# Mutating an antibody Fv against an NAD(P)-binding domain-containing protein

Target, an NAD(P)-binding domain-containing protein: MKKIALFGATGQTGQKFLEAALAKGYSVKALVRDARKLPQASDRLEIIQGDVLTAKDVEETIKGTDVVVSLFGHVKGSPAWLQTNGTRNIVSAMNRQQVERIISLSGGGLPYPDKDRPKLADHLIRTIMKLAVPKILNDAIAHADVLKSSSVTWVIVRAPRLTNGPAKGNYRVGWVGVHASTTISRADLAHFLLRQVEEQQFNFQMPFVSY

Starting Fv, each chain numbered sequentially: VH: EVQLVQSGPELKKPGASVKVSCKASGYTFTDHRINWVRQAPGQGLEWMGWIQTGNGKPTYADDFKGRFVFSLDTSVSTAYLQISSLKAEDTAVYYCERKGRNNNWGQGTLVTVSS VL: DIQVTQSPSSLSASVGDRVTITCITSTDIGESINWYQQKPGKVPKLLISGADILKPGVPSRFSGSGSGTDFTLTISSLQPEDVATYYCLQMKGRKYTFGQGTKVEIK

In silico complex, binder last:
């Protein structure tokens, strides 16, 4: 089984991912700011207490792993370029530790013009995001540019509005405006993210996952 | 144990083609890209490019766009380098290399292009 | 494209000498550089990844340093078995570049 370096484990999607990965037999090294927020105990879970913005902490988390899963995002009080600067640290550590592959999480506001066929509602949502949360949108775009300009093999999974409902076990994988809808549960999103640990078909692509 | 085993030496005339194989074992082939590196006699190492083994997508260094083609057969865990319209300056040892936590090189394949 | 200038092209030193090899890149690559050793007639061997991470089985007399554009491989006390050509490899972005190589010989 692959060993996963996990960033964002204490987030709602991150906790669902961690639970699913451990249940499936993966070993996980998780970087967390506050270890008390992770209730899981497992011989296959190693917790690194630290900050994604501290290069040394990121390097320790990635050392000895096979694949990176990056699920951290903005919370109240977070720095403006959190995802971008954290992703720079991650890519640097991946190169130094010879880890080739990263699965990163973003949202439908992040464009993928090669495949996206946005409808009127999608354009409206993106316009609203540009006006209401420009710092978050700009950070997501810059973070994608860090991955695209790097030597790592990347996948950027995008999701619409996240719900806390149970896993339905059935969801669509497409692009914005293509085989897509407006919601997905965090449980089903985590399931798709875990699939990307083994599946290679979306390398250098930005799939959109929804109901 | 990770191994990359390359096909044997080739002696070719100018204008011919050659296909070098690199068979991987000891790991999941599709988990790691394969790099190709050239070393002409008495010269340094030149990075030619890589191929993503999970999707077959190549990236070539600028000097190697055109006559040099990377390909795969994932059913036998093998990467290929094909060189068409061979020239004398293509005479070199060609290495395959896997990146990852451990760094492994094939033994090299000497391609000699001579009238 | 990122240019890599490796120096010197060759050097000759005595057993026990401190040897320094440099690579300078045309743009900031952070620490995205590897160092390789190639002994005569052998395949290249990775010595150092990420500018300064010594690989398992590599003697502790080898070290790497640098960040940004200036990088150094040091052999603290040259041994006869260190006769080889040394290469740096920059790995910033999707196109890699080897340095020209440094041939190390014993006087």
């Amino acid at each position: 089984m692959k060993k996963i370096a996990l960033f964002g484990a204490t987030g709602q999607t991150g906790q669902k991912f961690l639970e699913a990965a451990l249940a499936k037999g993966y070993s996980v090294k998780a970087l967390v700011r506050d270890a008390r927020k992770l209730p899981q105990a497992s011989d296959r879970l190693e917790i690194i207490q630290g900050d994604v913005l501290t290069a040394k902490d990121v390097e320790e988390t990635i050392k000895g792993t096979d694949v990176v899963v990056s699920l951290f995002g903005h919370v109240k009080g977070s720095p403006a370029w959190l995802q971008t600067n954290g992703t720079r640290n991650i890519v640097s550590a991946m190169n130094r530790q010879q880890v080739e592959r990263i699965i990163s999480l973003s949202g439908g506001g992040l464009p993928y013009p090669d495949k996206d066929r946005p409808k009127l509602a999608d354009h409206l949502i993106r316009t609203i995001m540009k006006l209401a949360v420009p710092k978050i949108l700009n950070d997501a775009i810059a973070h994608a540019d860090v991955l695209k300009s790097s030597s790592v093999t990347w996948v950027i999974v995008r999701a619409p509005r996240l719900t806390n409902g149970p896993a339905k076990g059935n969801y669509r994988v497409g692009w914005v405006g293509v085989h897509a809808s407006t919601t997905i549960s965090r449980a089903d999103l985590a399931h798709f993210l875990l699939r990307q640990v083994e599946e290679q078909q979306f390398n250098f692509q930005m799939p959109f996952v929804s109901y | 144990e990770v191994q990359l085993v390359q096909s044997g030496p080739e002696l070719k005339k100018p204008g011919a083609s050659v296909k070098v194989s690199c068979k991987a074992s000891g790991y999941t082939f599709t988990d790691h890209r394969i790099n190709w590196v050239r070393q002409a006699p008495g010269q340094g190492l030149e990075w030619m490019g890589w191929i993503q083994t999970g999707n077959g997508k190549p990236t070539y260094a600028d000097d190697f766009k055109g006559r040099f083609v990377f390909s795969l057969d994932t059913s036998v865990s093998t990467a290929y380098l094909q060189i068409s319209s061979l020239k004398a300056e293509d005479t070199a040892v060609y290495y395959c290399e896997r990146k990852g936590r451990n760094n492994n090189w094939g033994q090299g394949t000497l391609v000699t292009v001579s009238s | 494209d990122i240019q890599v200038t490796q120096s010197p092209s060759s050097l000759s030193a005595s057993v026990g000498d401190r040897v320094t090899i440099t690579c300078i890149t045309s743009t900031d690559i952070g620490e995205s550089i590897n160092w390789y050793q190639q002994k005569p007639g052998k395949v290249p061997k990775l010595l150092i990844s990420g500018a300064d991470i010594l690989k398992p089985g590599v003697p502790s007399r080898f070290s790497g340093s640098g960040s940004g554009t200036d990088f150094t491989l040091t052999i603290s006390s040259l041994q006869p078995e260190d006769v080889a050509t040394y290469y740096c490899l920059q790995m910033k972005g999707r196109k890699y570049t080897f340095g020209q190589g440094t041939k190390v010989e014993i006087k």

All structures, and all verdicts on whether a mutation strengthened, weakened or maintained binding, were computed rather than measured.

## Heavy D31→E / light N34→E

Heavy D31→E / light N34→E was predicted to diminish binding severely. Heavy D31, in CDR-H1, had formed a salt bridge with target K2, while light N34, in CDR-L1, only grazed target Q98. The candidate could not be placed reliably on the target, so neither glutamate could be singled out.

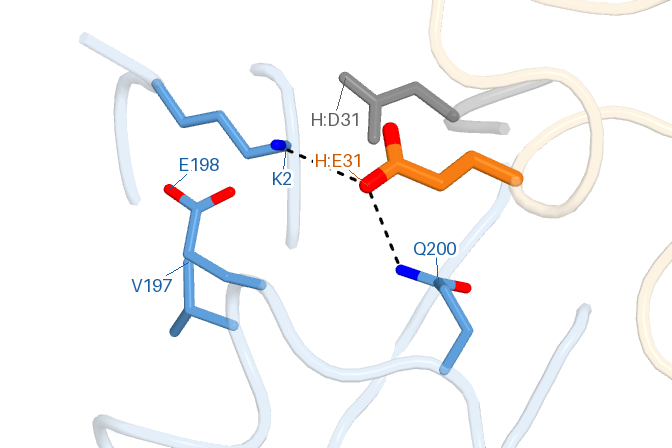
Heavy D31→E near target K2, V197, E198 and Q200, with the old side chain gray, the new one orange and the target blue. Here and below, any dashes link polar atoms that lie close in one sampled model; the description keeps to bonds found in a majority of the models.

## Heavy H32→Y / light R94→K

With heavy H32→Y / light R94→K, the Fv was expected to be a weaker binder. Heavy H32 had brushed target E100, and the larger tyrosine added only marginal contact with target D66. In CDR-L3, R94 had rested against target F204, whereas the lysine merely skimmed target K148 and S150. Lost packing may have contributed, though either mutation could have caused it.

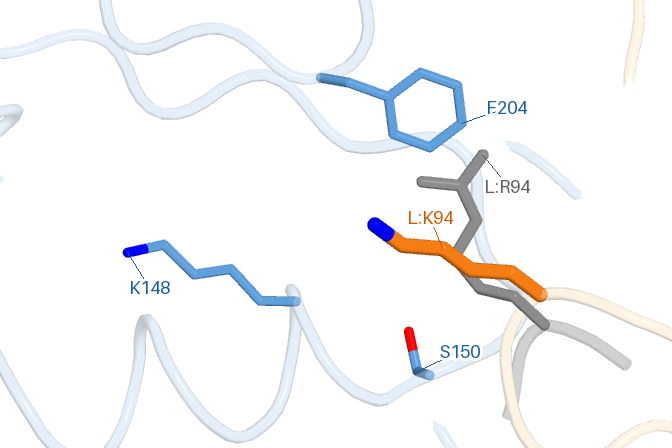
Light R94→K with target K148, S150 and F204.

## Heavy G100→T / light D52→Y

Heavy G100→T / light D52→Y was predicted to be strongly deleterious. Heavy G100, in CDR-H3, had lain at the fringe of target Q98, and light D52, in CDR-L2, had paired with target R96. Tyrosine cannot replace that salt bridge, but without a trustworthy model the explanation stayed tentative.

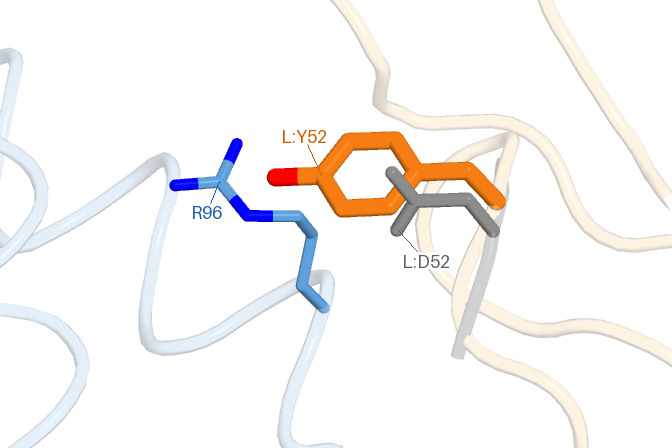
Light D52→Y beside target R96.

## Heavy R33→L / light R94→L

A much weaker binder was expected from heavy R33→L / light R94→L. Heavy R33 had hydrogen-bonded to target T153 and the S151 backbone, and through its own backbone to target E100. Leucine has no side-chain donor for this polar patch. Light R94, which had leaned on target F204, changed too, and no dependable binding mode emerged to separate the effects.

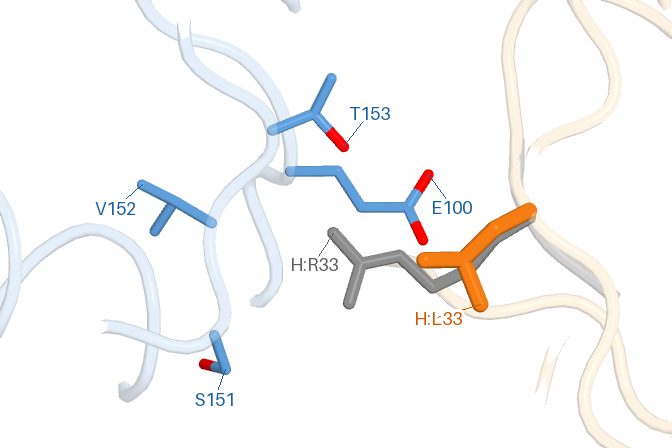
Heavy R33→L laid onto the earlier design's pose, with target E100, S151, V152 and T153.

## Heavy G54→T / light I53→K

Predicted binding fell sharply with heavy G54→T / light I53→K. Heavy G54, in CDR-H2, had scarcely reached target Q200, while light I53 had lain against target R96. A lysine beside that arginine might be repelled, although the complex was too uncertain to show this.

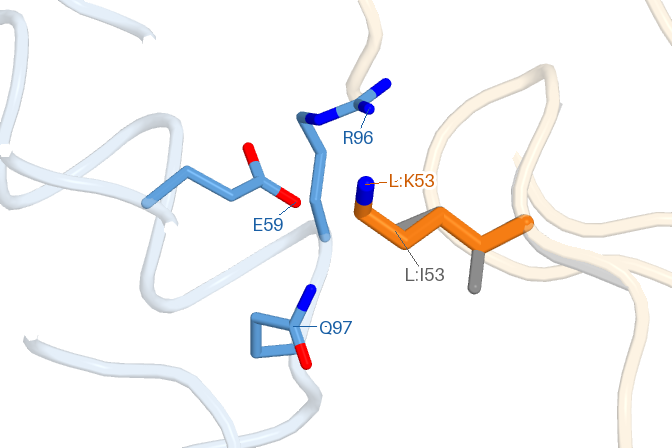
Light I53→K laid onto the earlier design's pose, with target E59, R96 and Q97.

## Heavy G54→A / light E31→Y

The pair heavy G54→A / light E31→Y was predicted to diminish binding greatly, and its placement was unresolved. Light E31 had offered target R96 both packing and a salt bridge, and tyrosine removed the charge. Heavy G54 may also have mattered, since glycine permits backbone conformations that other residues resist.

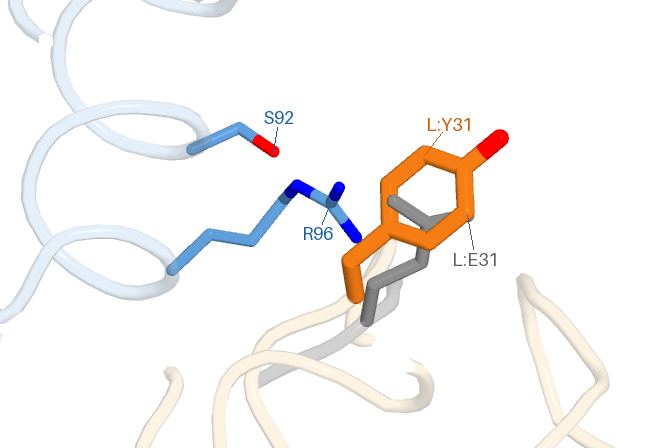
Light E31→Y near target S92 and R96.

## Heavy Q52→Y / R101→H

Heavy Q52→Y / R101→H was predicted to be deleterious. The tyrosine preserved glutamine's contact with target F204. In CDR-H3, R101 had formed a salt bridge with target D66 and a hydrogen bond to the G64 backbone. Histidine stayed against G64 and hydrogen-bonded to D66 and the T65 backbone. Trading an ion pair for a probably neutral ring plausibly cost something, though the tyrosine might have shared the blame.

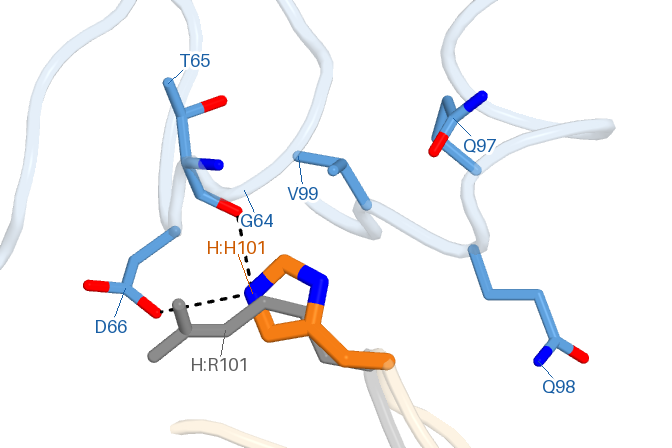
Heavy R101→H among target G64, T65, D66, Q97, Q98 and V99.

## Heavy R33→K

On its own, heavy R33→K was predicted to be neutral. Lysine kept the hydrogen bonds to target E100 and S151 but lost the one to T153, while heavy N55 gained one to the target N203 backbone. A long, positive donor apparently sufficed. The starting Fv remained the best design so far.

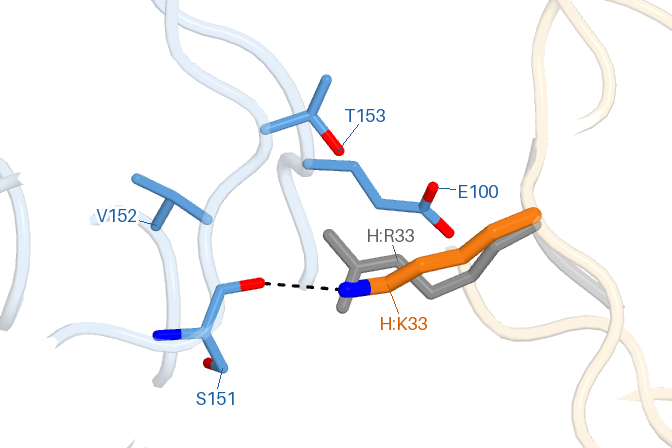
Heavy R33→K with target E100, S151, V152 and T153.

## Light G93→S / R94→K

Light G93→S / R94→K was predicted to boost binding, and became the best design so far. Like the glycine, S93 only skirted target S149, S150 and S151. This time K94 held the contact with target F204, and light S32 gained packing against target N95. Serine may have steadied CDR-L3, but the contacts explained little. Lysine had now appeared in both a gain and a loss, so its effect probably depended on its partner.

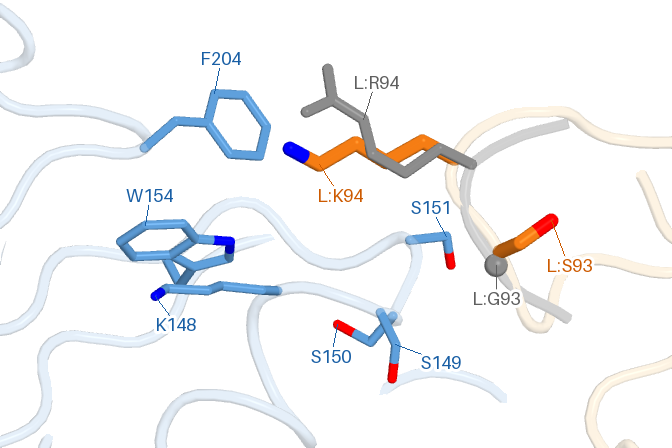
Light G93→S / R94→K near target K148, S149, S150, S151, W154 and F204.

## Light M91→L

A stronger binder was expected from light M91→L, which was carried forward. This CDR-L3 position kept its backbone hydrogen bond to target S151, and leucine added packing against target N95. Heavy R33 also settled against target E100. The branched, less flexible side chain probably fitted the space beside N95 better than methionine.

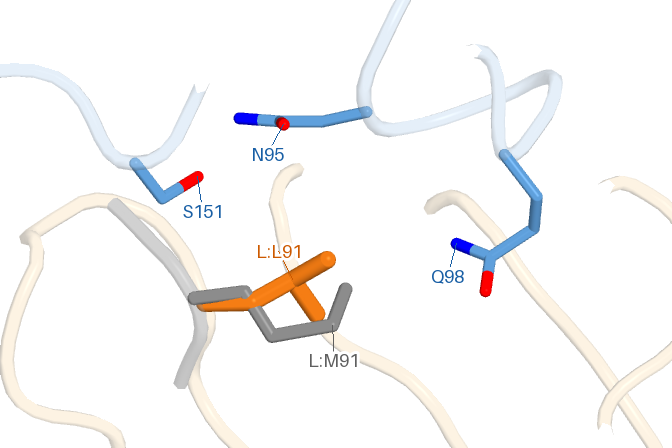
Light M91→L with target N95, Q98 and S151.

## Heavy Q52→N / K57→I

Heavy Q52→N / K57→I, both in CDR-H2, was predicted to be beneficial and became the best design so far. By then Q52 hydrogen-bonded to target T153 and N203 and touched F204. The shorter asparagine retained all of this and fitted closer against N203. K57 had lacked a stable partner, whereas isoleucine gave the F204 ring a hydrophobic neighbor.

Elsewhere, heavy N55 and light K94 gained hydrogen bonds to the backbones of target N203 and S149, respectively. Heavy D31 no longer sat close to the like-charged target E198, though heavy R33 lost its packing on target E100. A snugger fit around F204 was a reasonable explanation, with the credit belonging to the pair.

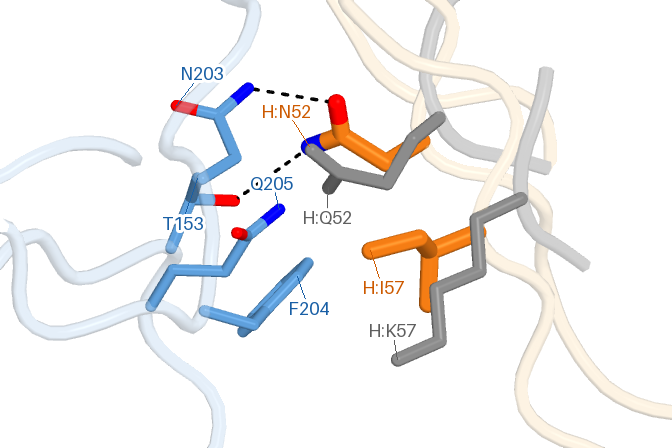
Heavy Q52→N / K57→I beside target T153, N203, F204 and Q205.

## Light E31→S / K95→P

Light E31→S / K95→P was expected to make a far weaker binder. Serine still touched target R96 but gave up the salt bridge. Neither residue at light 95 engaged the target consistently, yet heavy W50 and I57 came away from target F204, and heavy N52 stopped packing against target N203. Proline may have reshaped CDR-L3 and disturbed the neighboring heavy chain, compounding the lost charge.

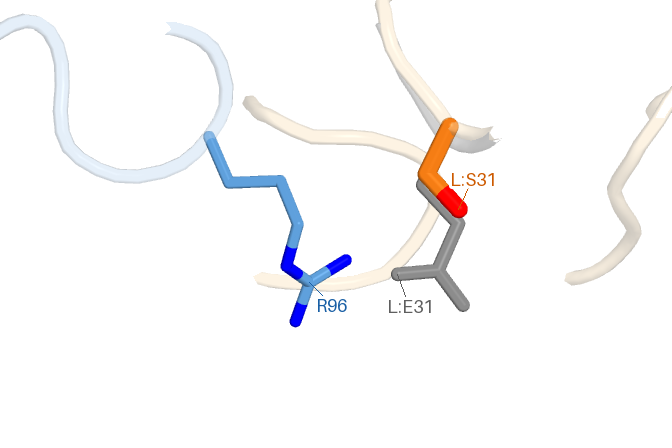
Light E31→S beside target R96.

## Heavy K99→R / N103→H

Predicted binding was essentially unchanged by heavy K99→R / N103→H in CDR-H3. Arginine, like lysine, stayed at the margin of target Q98 and E100. Histidine hydrogen-bonded to Q98 where asparagine had made no lasting contact, but the extra bond brought no evident advantage, and the pair was not kept.

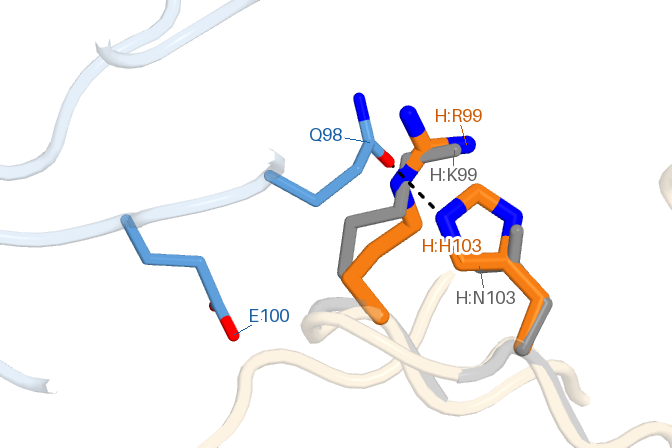
Heavy K99→R / N103→H near target Q98 and E100.

## Heavy D31→E / light D52→Y

Combining heavy D31→E / light D52→Y was predicted to be highly deleterious. The longer glutamate kept the salt bridge with target K2 but approached the negative target E198. Light Y52 lost the salt bridge to target R96 and hardly reached it. Light G50 also lost its hydrogen bond to R96, and light S32 its packing against target N95. Repulsion and a loosened grip on R96 could both have contributed.

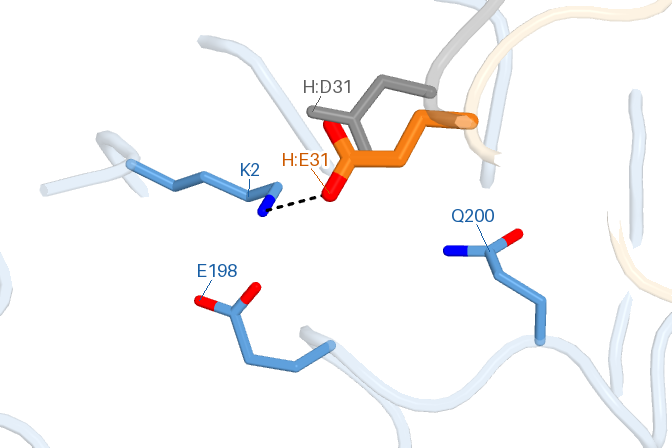
Heavy D31→E with target K2, E198 and Q200.

## Light G50→S

The single mutation light G50→S, in CDR-L2, was predicted to diminish binding drastically. Glycine had hydrogen-bonded to target R96 through its backbone. Serine instead pressed against R96 and bonded to the target N95 backbone. Heavy R101 gained contact with target Q98, but light E31 lost its packing against R96, and light S32 lost both its interactions with N95. Even a small side chain seemed to crowd this site.

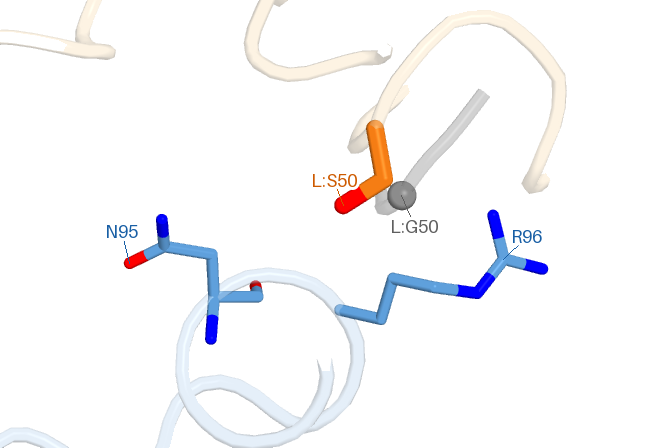
Light G50→S with target N95 and R96.

## Light K55→R

Light K55→R was predicted to be neutral and was not retained. Neither side chain at this CDR-L2 position held any contact with the target, and the charge was conserved.

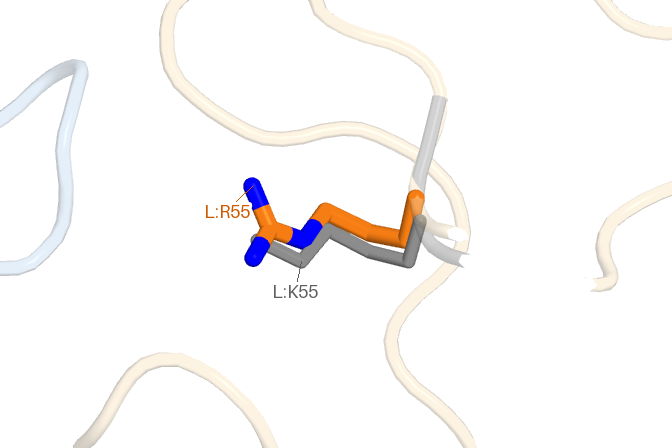
Light K55→R, with no target residue near enough to be drawn.

## The final design

The best design overall carried heavy Q52→N / K57→I and light M91→L / G93→S / R94→K. It was expected to be a much stronger binder than the starting Fv, and its interface was modelled with confidence.

Final sequence: VH: EVQLVQSGPELKKPGASVKVSCKASGYTFTDHRINWVRQAPGQGLEWMGWINTGNGIPTYADDFKGRFVFSLDTSVSTAYLQISSLKAEDTAVYYCERKGRNNNWGQGTLVTVSS VL: DIQVTQSPSSLSASVGDRVTITCITSTDIGESINWYQQKPGKVPKLLISGADILKPGVPSRFSGSGSGTDFTLTISSLQPEDVATYYCLQLKSKKYTFGQGTKVEIK

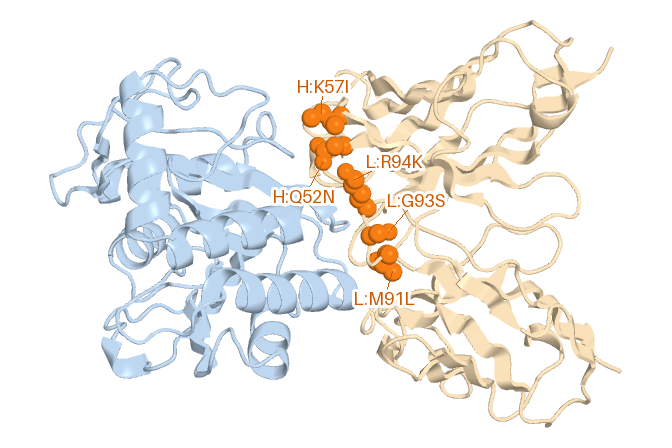
The final complex, target pale blue and binder pale orange, with side chains that differ from the start as orange spheres.

## What this target wants

The predictions favor a close, acidic setting for the target's helical R96: carboxylates at light 31 and 52, isoleucine at light 53 and glycine at light 50. Every candidate altering one of these fared far worse, although only G50→S was tested alone. Next door, target N95 suits the small polar light S32 and a leucine at light 91.

Around target F204 they favor hydrophobic packing from heavy W50 and I57, with the asparagines at heavy 52 and 55 hydrogen-bonding to target N203. Target E100 and S151 suit a long, positive donor at heavy 33, either arginine or lysine. Heavy D31 and R101 supply complementary charges for target K2 and D66.

The predictions argue against adding a side chain at light 50 and, less directly, against removing the acids around target R96 or putting a positive charge beside it. Extending heavy D31 toward target E198, replacing heavy G54 and placing proline at light 95 are also suspect, though each was seen only alongside another mutation.